Fitting a minibinder to an acidic helical site

A protein surface that mixes glutamates with nonpolar side chains sets a binder two tasks: covering the greasy patches, and offering the charges something in return for the water they lose. The target here, a UrcA family protein from Hoeflea, presents such a site to a helical minibinder of 64 residues. All structures and binding effects described are computed predictions, not laboratory measurements.

Target sequence: MKKLIAATALATLFATSAFAEGVQEYNRTAMETMAEGDTAVVDIMMDAEGNDREDADFQARWDAATPEQQAKLRDTCARGIEEKVEFSETGAARCKIVTEN

Starting binder: PVSRAMRRVKRELLRAARNRSKAQRLIHRKILRRAIRRAAGNRRKERRAINQLLQIIRQVRASS

Backbone model:
């Protein structure tokens, strides 16, 4: 890889990443706040950068979670819904699912 | 110390949360604190932090 190519790629990724990172960071921060800082619970829904897990990955992580972690995620979701906290579209849909089941 | 641009964006983010729950306002404050911390001592990082906050303001306003 040539230095010019790496520099061009970094500039493009920087601009794209800055735009995407703001919303993703907000989504992560919102759920962490509702989970009272329990990042293990938040990690079921999204990665550390705030990217929502793919559906299969979410299902696998949910299935592997302890009953206690599942209960905490339900509480996190219920609190977020009650407080009208903005989650991502995906996060909001998943929160509706886990609190209804 | 924060720039004038960052102070203006701080006001806009907190204003966007004005008619929202305590939980939503707390989230906005955490986001702002982290953005200021990331921006400390670097004009390029501050510009990036400001752009990220502006995107958050747009999303919050659109979701209202």
């Amino acid at each position: 890889m040539k230095k010019l190519i790496a520099a061009t790629a970094l500039a493009t990724l920087f601009a794209t990443s800055a735009f995407a990172e703001g919303v993703q960071e907000y989504n992560r921060t919102a759920m962490e706040t509702m989970a009272e800082g329990d990042t293990a619970v938040v990690d079921i829904m999204m990665d550390a950068e705030g990217n929502d897990r793919e559906d299969a990955d979410f299902q696998a992580r949910w299935d592997a979670a302890t009953p206690e972690q599942q209960a905490k995620l339900r509480d996190t979701c219920a609190r977020g819904i009650e407080e009208k906290v903005e989650f991502s579209e995906t996060g909001a849909a998943r929160c509706k699912i886990v609190t209804e089941n | 110390p924060v720039s004038r641009a960052m102070r203006r964006v701080k006001r806009e983010l907190l204003r966007a949360a004005r008619n929202r729950s305590k939980a939503q306002r707390l989230i906005h404050r955490k986001i702002l604190r982290r953005a200021i911390r990331r921006a400390a001592g670097n004009r390029r990082k501050e510009r990036r932090a400001i752009n990220q906050l502006l995107q958050i303001i747009r999303q919050v306003r659109a979701s209202s």

Replacements are always in the binder. Each variant is built on and compared with the baseline, the best design up to that point.

Might the Q24E variant be expected to bind the target more poorly? No; predicted binding is similar, and the baseline stays. Q24, in the binder's second helix, hydrogen-bonds to the backbone of target K84 and rests against K84 and V85. Glutamate, which lacks the amide's hydrogen-bond donor, only grazes these residues and target Y26, so that bond appears dispensable.

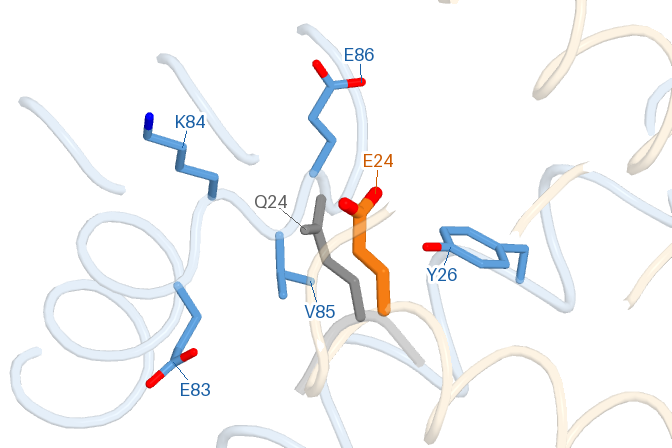
Q24E beside target Y26, K84 and V85, with the old side chain gray, the new one orange and target residues blue. Here and below, any dashes link polar atoms that lie close in one sampled model; some don't hold up in repeat predictions, and the text doesn't count them.

Is binding lost with R58L? No, the prediction is that it's preserved, and the baseline is unchanged. R58, in the binder's third helix, only brushes target F19, and leucine makes no lasting contact. There seems to be little at stake here.

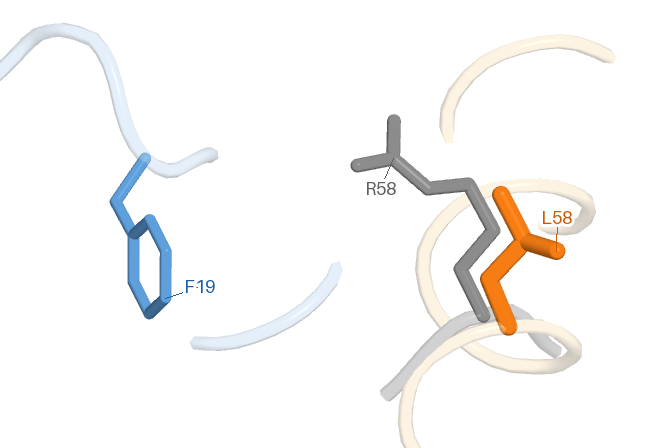
R58L near target F19.

Would I27S+S63K be considered an affinity-maturing change? No, it sharply erodes predicted affinity and is dropped. Binder I27, in the second helix, nestles among target Y26, A30, T33 and V85, while binder S63, at the end of the third, skims target E86. The variant cannot be placed reliably on the target. Trading a well-surrounded nonpolar side chain for a small polar one is the likelier cause, though the replacements are not separated.

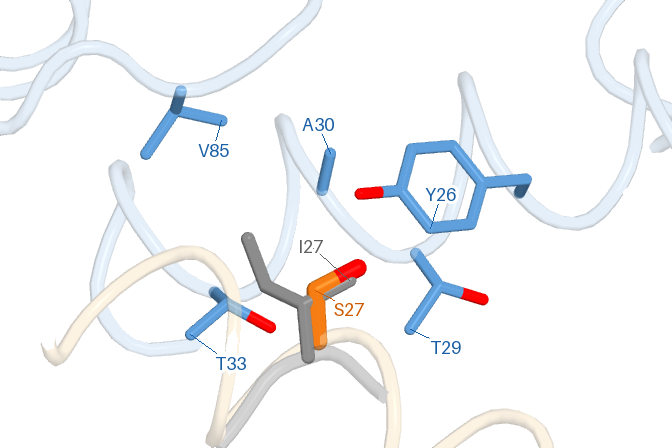
I27S, overlaid on the baseline's pose, among target Y26, T29, A30, T33 and V85.

Weaker or stronger: the binder with I31V+Q59H? Stronger, by prediction, and both replacements enter the baseline. In the second helix, valine keeps the isoleucine's contacts with target Y26 and T29 but gives up the one with the charged E25. In the third, histidine retains the glutamine's contact with target V23 and also reaches Y26. Binder S63 now settles against target E86. A ring beside the tyrosine may improve packing, but neither replacement can be credited alone.

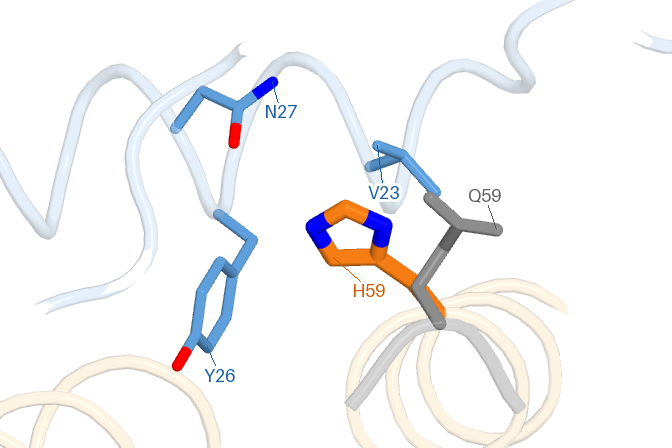
Q59H with target V23, Y26 and N27.

Is K22M+R48N likely to make the binder stickier toward the target? No, it is predicted to be less sticky and is set aside. Binder R48, in the third helix, forms a salt bridge with target E21, and binder K22, in the second, lightly touches target E83. Neither new side chain holds a contact. Removing two positive charges near glutamates plausibly explains the decline, with the salt bridge the more obvious loss.

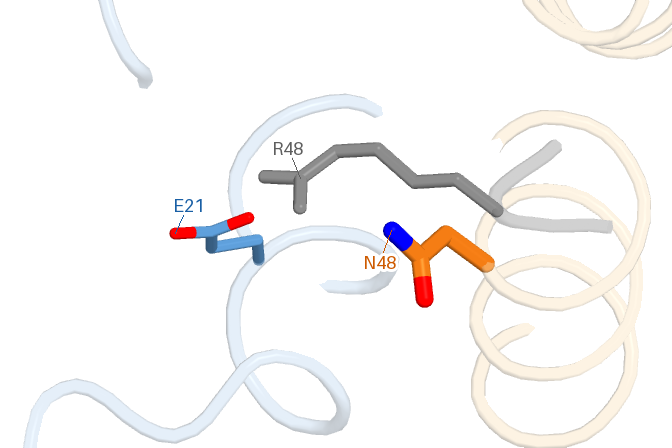
R48N near target E21.

Might the R20N variant be expected to bind more poorly? Yes, far poorer binding is expected, so arginine stays. From the loop before the binder's second helix, R20 forms a salt bridge with target E86. With asparagine, no dependable bound arrangement emerges. This single replacement suggests that the position needs arginine's charge, its reach or both.

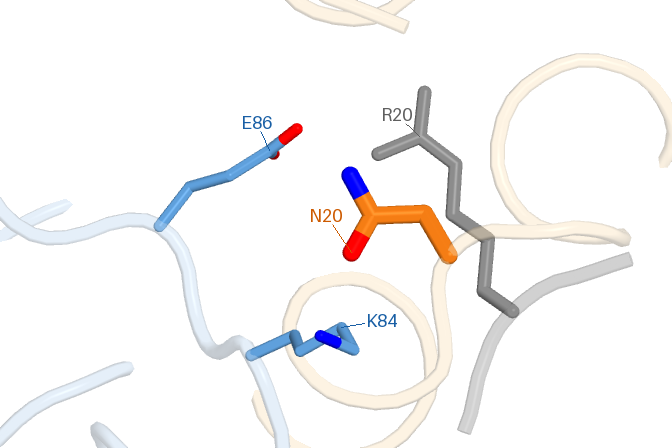
R20N, overlaid on the baseline's pose, with target K84 and E86.

Is binding lost with Q24H+I27Q? Yes, modelled binding declines steeply, and the pair is discarded. In the baseline, binder Q24 bonds to the backbone of target K84, and binder I27 fills the patch between target Y26 and V85. The variant's placement is too uncertain to assign contacts. Since position 24 tolerates glutamate, suspicion falls on the polar amide at 27, although histidine may contribute.

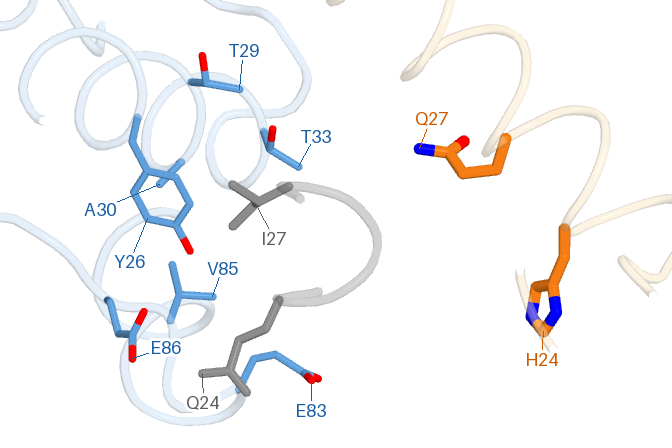
Q24H+I27Q, overlaid on the baseline's pose, with target Y26, A30, T33, V85 and E86.

Would I27M count as an affinity-maturing change? No, computed affinity falls greatly, and isoleucine remains. Methionine is also nonpolar, yet no convincing complex forms to replace the isoleucine's packing against target Y26, A30, T33 and V85. Greasiness alone therefore seems insufficient: the patch may need a compact, branched shape that a longer, flexible chain cannot supply.

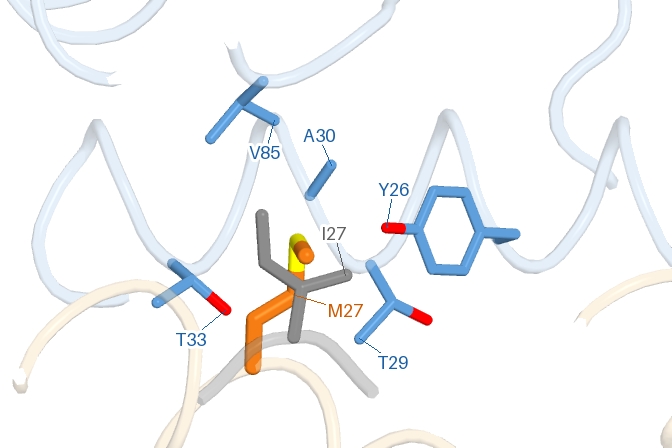
I27M among target Y26, T29, A30, T33 and V85.

Weaker or stronger: the binder with I56V? Stronger in the prediction, making this the new baseline. Both side chains, in the third helix, lie against target G22 and Y26, so the contacts do not explain the gain. Possibly, having one carbon fewer lets the helix sit more comfortably over the glycine.

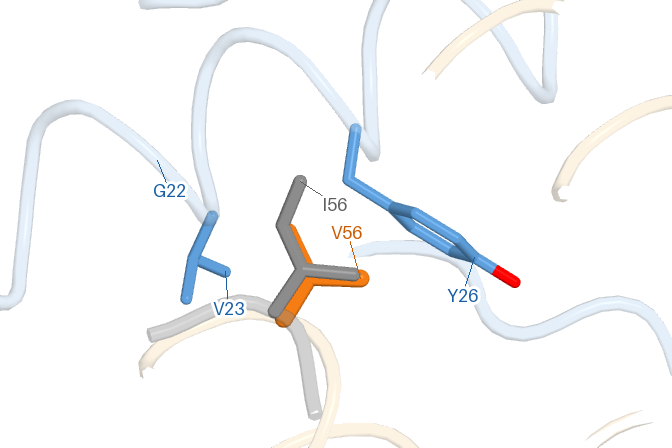
I56V against target G22, V23 and Y26.

Is A23Y likely to make the binder stickier? No, predicted binding is about the same, and alanine is retained. Early in the second helix, binder A23 touches target M34 and E83. Tyrosine keeps both and reaches target R79, but binder S21 loses its hydrogen bond to the backbone of target E83. There seems to be room for a ring, with gain and loss perhaps cancelling.

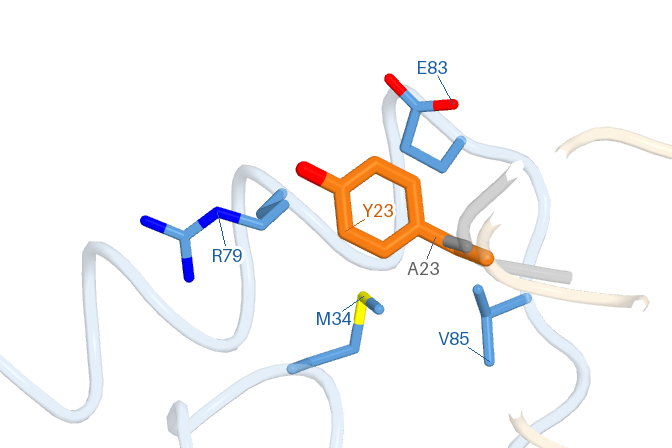
A23Y with target M34, R79, E83 and V85.

Might S21N+Q55F be expected to bind more poorly? Yes, much poorer binding is expected, and neither replacement is kept. In the loop, asparagine preserves the serine's backbone bond to target E83 but not its packing. In the third helix, phenylalanine leans on target F19 but cannot make the glutamine's hydrogen bonds to the backbone of target A18 and G22. The binder shifts, and its A23, K30 and H59 lose packing against target M34, T29 and V23, respectively. Either replacement could be responsible.

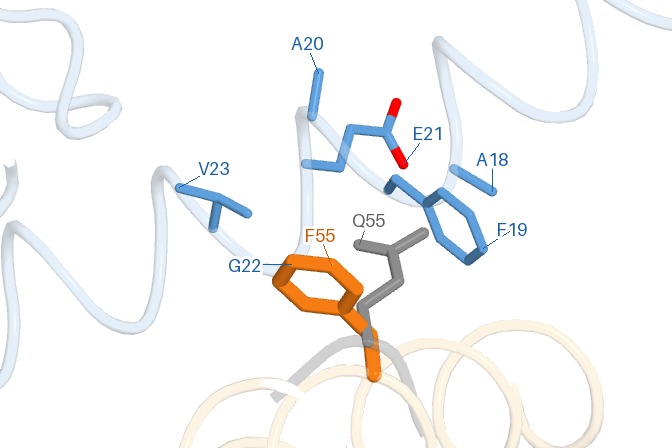
Q55F beside the target stretch from A18 to V23.

Is binding lost with R20L+L26Q? Yes, predicted binding drops heavily, and the baseline stands. At position 26, in the second helix, glutamine meets target T33 just as leucine does. Leucine at 20, however, forfeits the salt bridge to target E86 and finds no other partner. Together with R20N, this points to the missing arginine as the main cost.

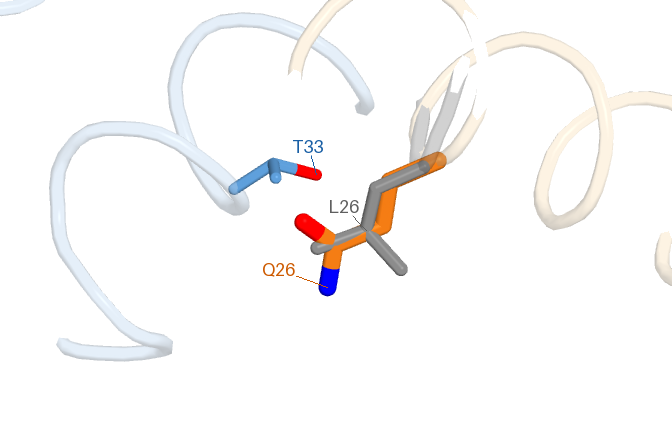
L26Q next to target T33.

Would K30L+K45R be considered affinity-maturing? No, computed affinity stays roughly flat, and the pair is not adopted. Binder K30, in the second helix, lies against target T29 and hydrogen-bonds to T33, whereas leucine hardly reaches either. Position 45, in the third helix, has no stable contact before or after. Binder A23 and S63 also lose contact with target M34 and E86, respectively, so these interactions all look secondary.

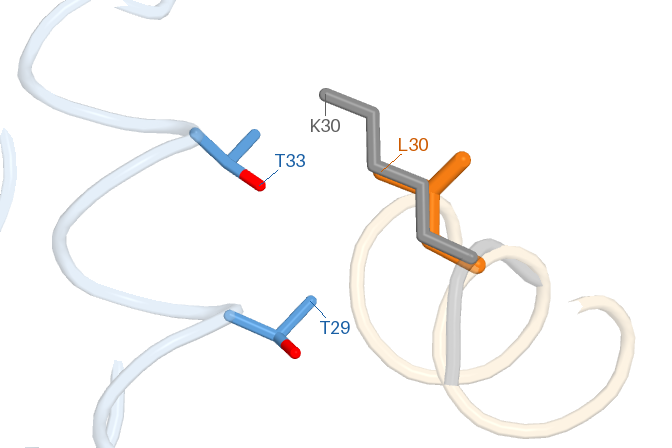
K30L with target T29 and T33.

Weaker or stronger: the binder with S21E? Much weaker, as modelled, so serine stays. This loop residue tucks against target E83 and bonds to its backbone, while the glutamate variant has no trustworthy placement. Extra bulk and repulsion between neighbouring acids are both plausible reasons.

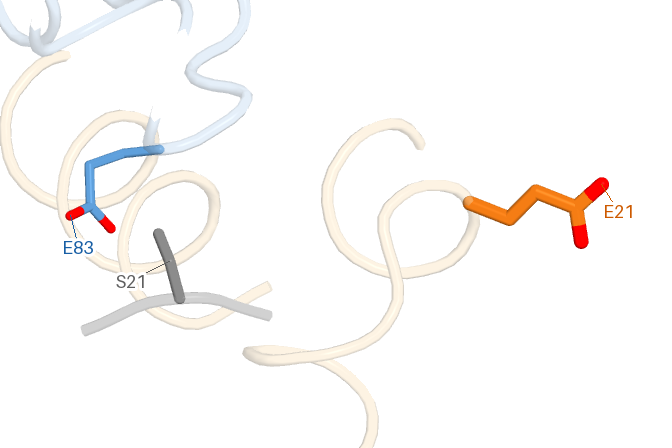
S21E, overlaid on the baseline's pose, beside target E83.

Is S21M+R38Q likely to make the binder stickier? No, it is predicted to be far less sticky and is left behind. The pair removes both the serine beside target E83 and a second-helix arginine that forms a salt bridge with target E25. No clear binding mode remains. The blame cannot be divided, though each variant that enlarges position 21 fares badly, suggesting limited room.

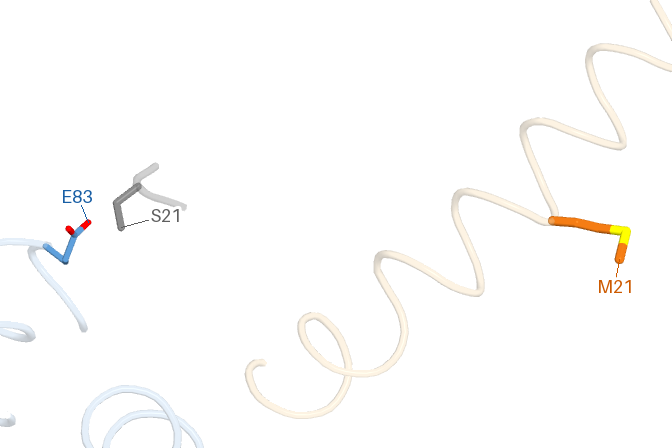
S21M, overlaid on the baseline's pose, beside target E83.

Might H28L+Q52N be expected to bind more poorly? No; it is predicted to bind far better and becomes the baseline. In the second helix, leucine gives up the histidine's hydrogen bond to target Y26 but still presses against that residue. In the third, the shorter asparagine exchanges the glutamine's hydrogen bond to target E21 for packing there, and stays against G22. Binder I27 gains target T29, and binder Q55 adds a bond to the backbone of target E21 and packing against G22, although binder A23 leaves target M34. The two helices may be seating more snugly, an effect that cannot be assigned to either replacement alone.

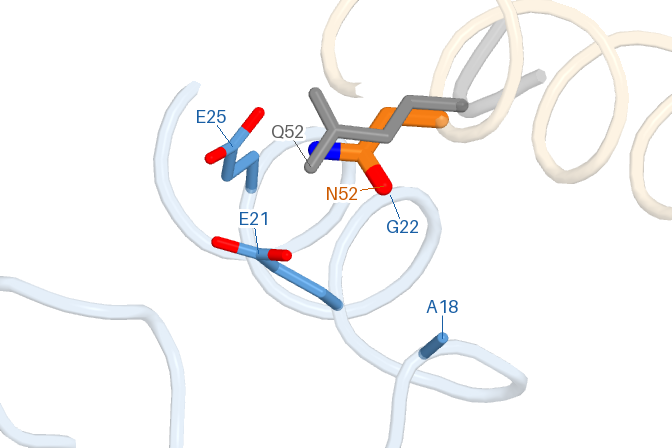
Q52N with target A18, E21, G22 and E25.

The best design overall carries H28L+I31V+Q52N+I56V+Q59H and is predicted to bind far better than the starting binder, with a confidently modelled interface.

Final binder: PVSRAMRRVKRELLRAARNRSKAQRLILRKVLRRAIRRAAGNRRKERRAINNLLQVIRHVRASS

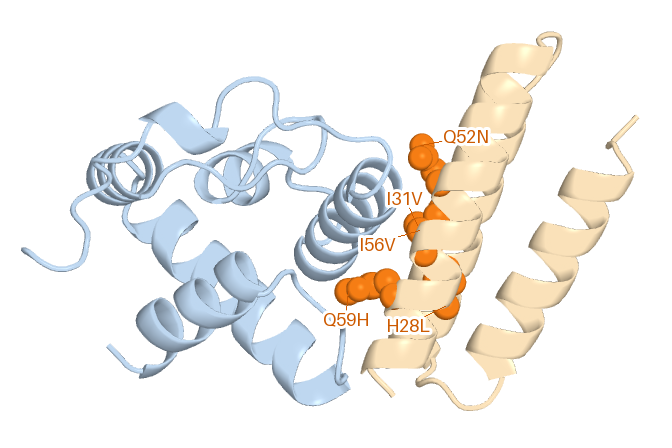
The final complex, with the target pale blue, the binder pale orange and the side chains that differ from the start as orange spheres.

The predictions favor a binder that surrounds target Y26 with close-fitting, mostly nonpolar side chains: isoleucine at 27, leucine at 28, valines at 31 and 56, and histidine at 59. The evidence is most direct for 27 and 56, each of which is changed alone. Nearby, they favor neutral amides, with binder N52 against target E21 and G22 and binder Q55 bonding to the target's backbone.

Around this core, the predictions favor positive charge facing the target's glutamates, above all binder R20 with target E86, and less certainly binder R48 and R38 with target E21 and E25. Binder position 21 does best as a small serine. The changes to avoid are removing those arginines, putting a larger or acidic residue at 21, and placing a polar or long, flexible side chain at 27. Binder positions 23, 24, 30, 45 and 58 each accept a replacement with little predicted effect.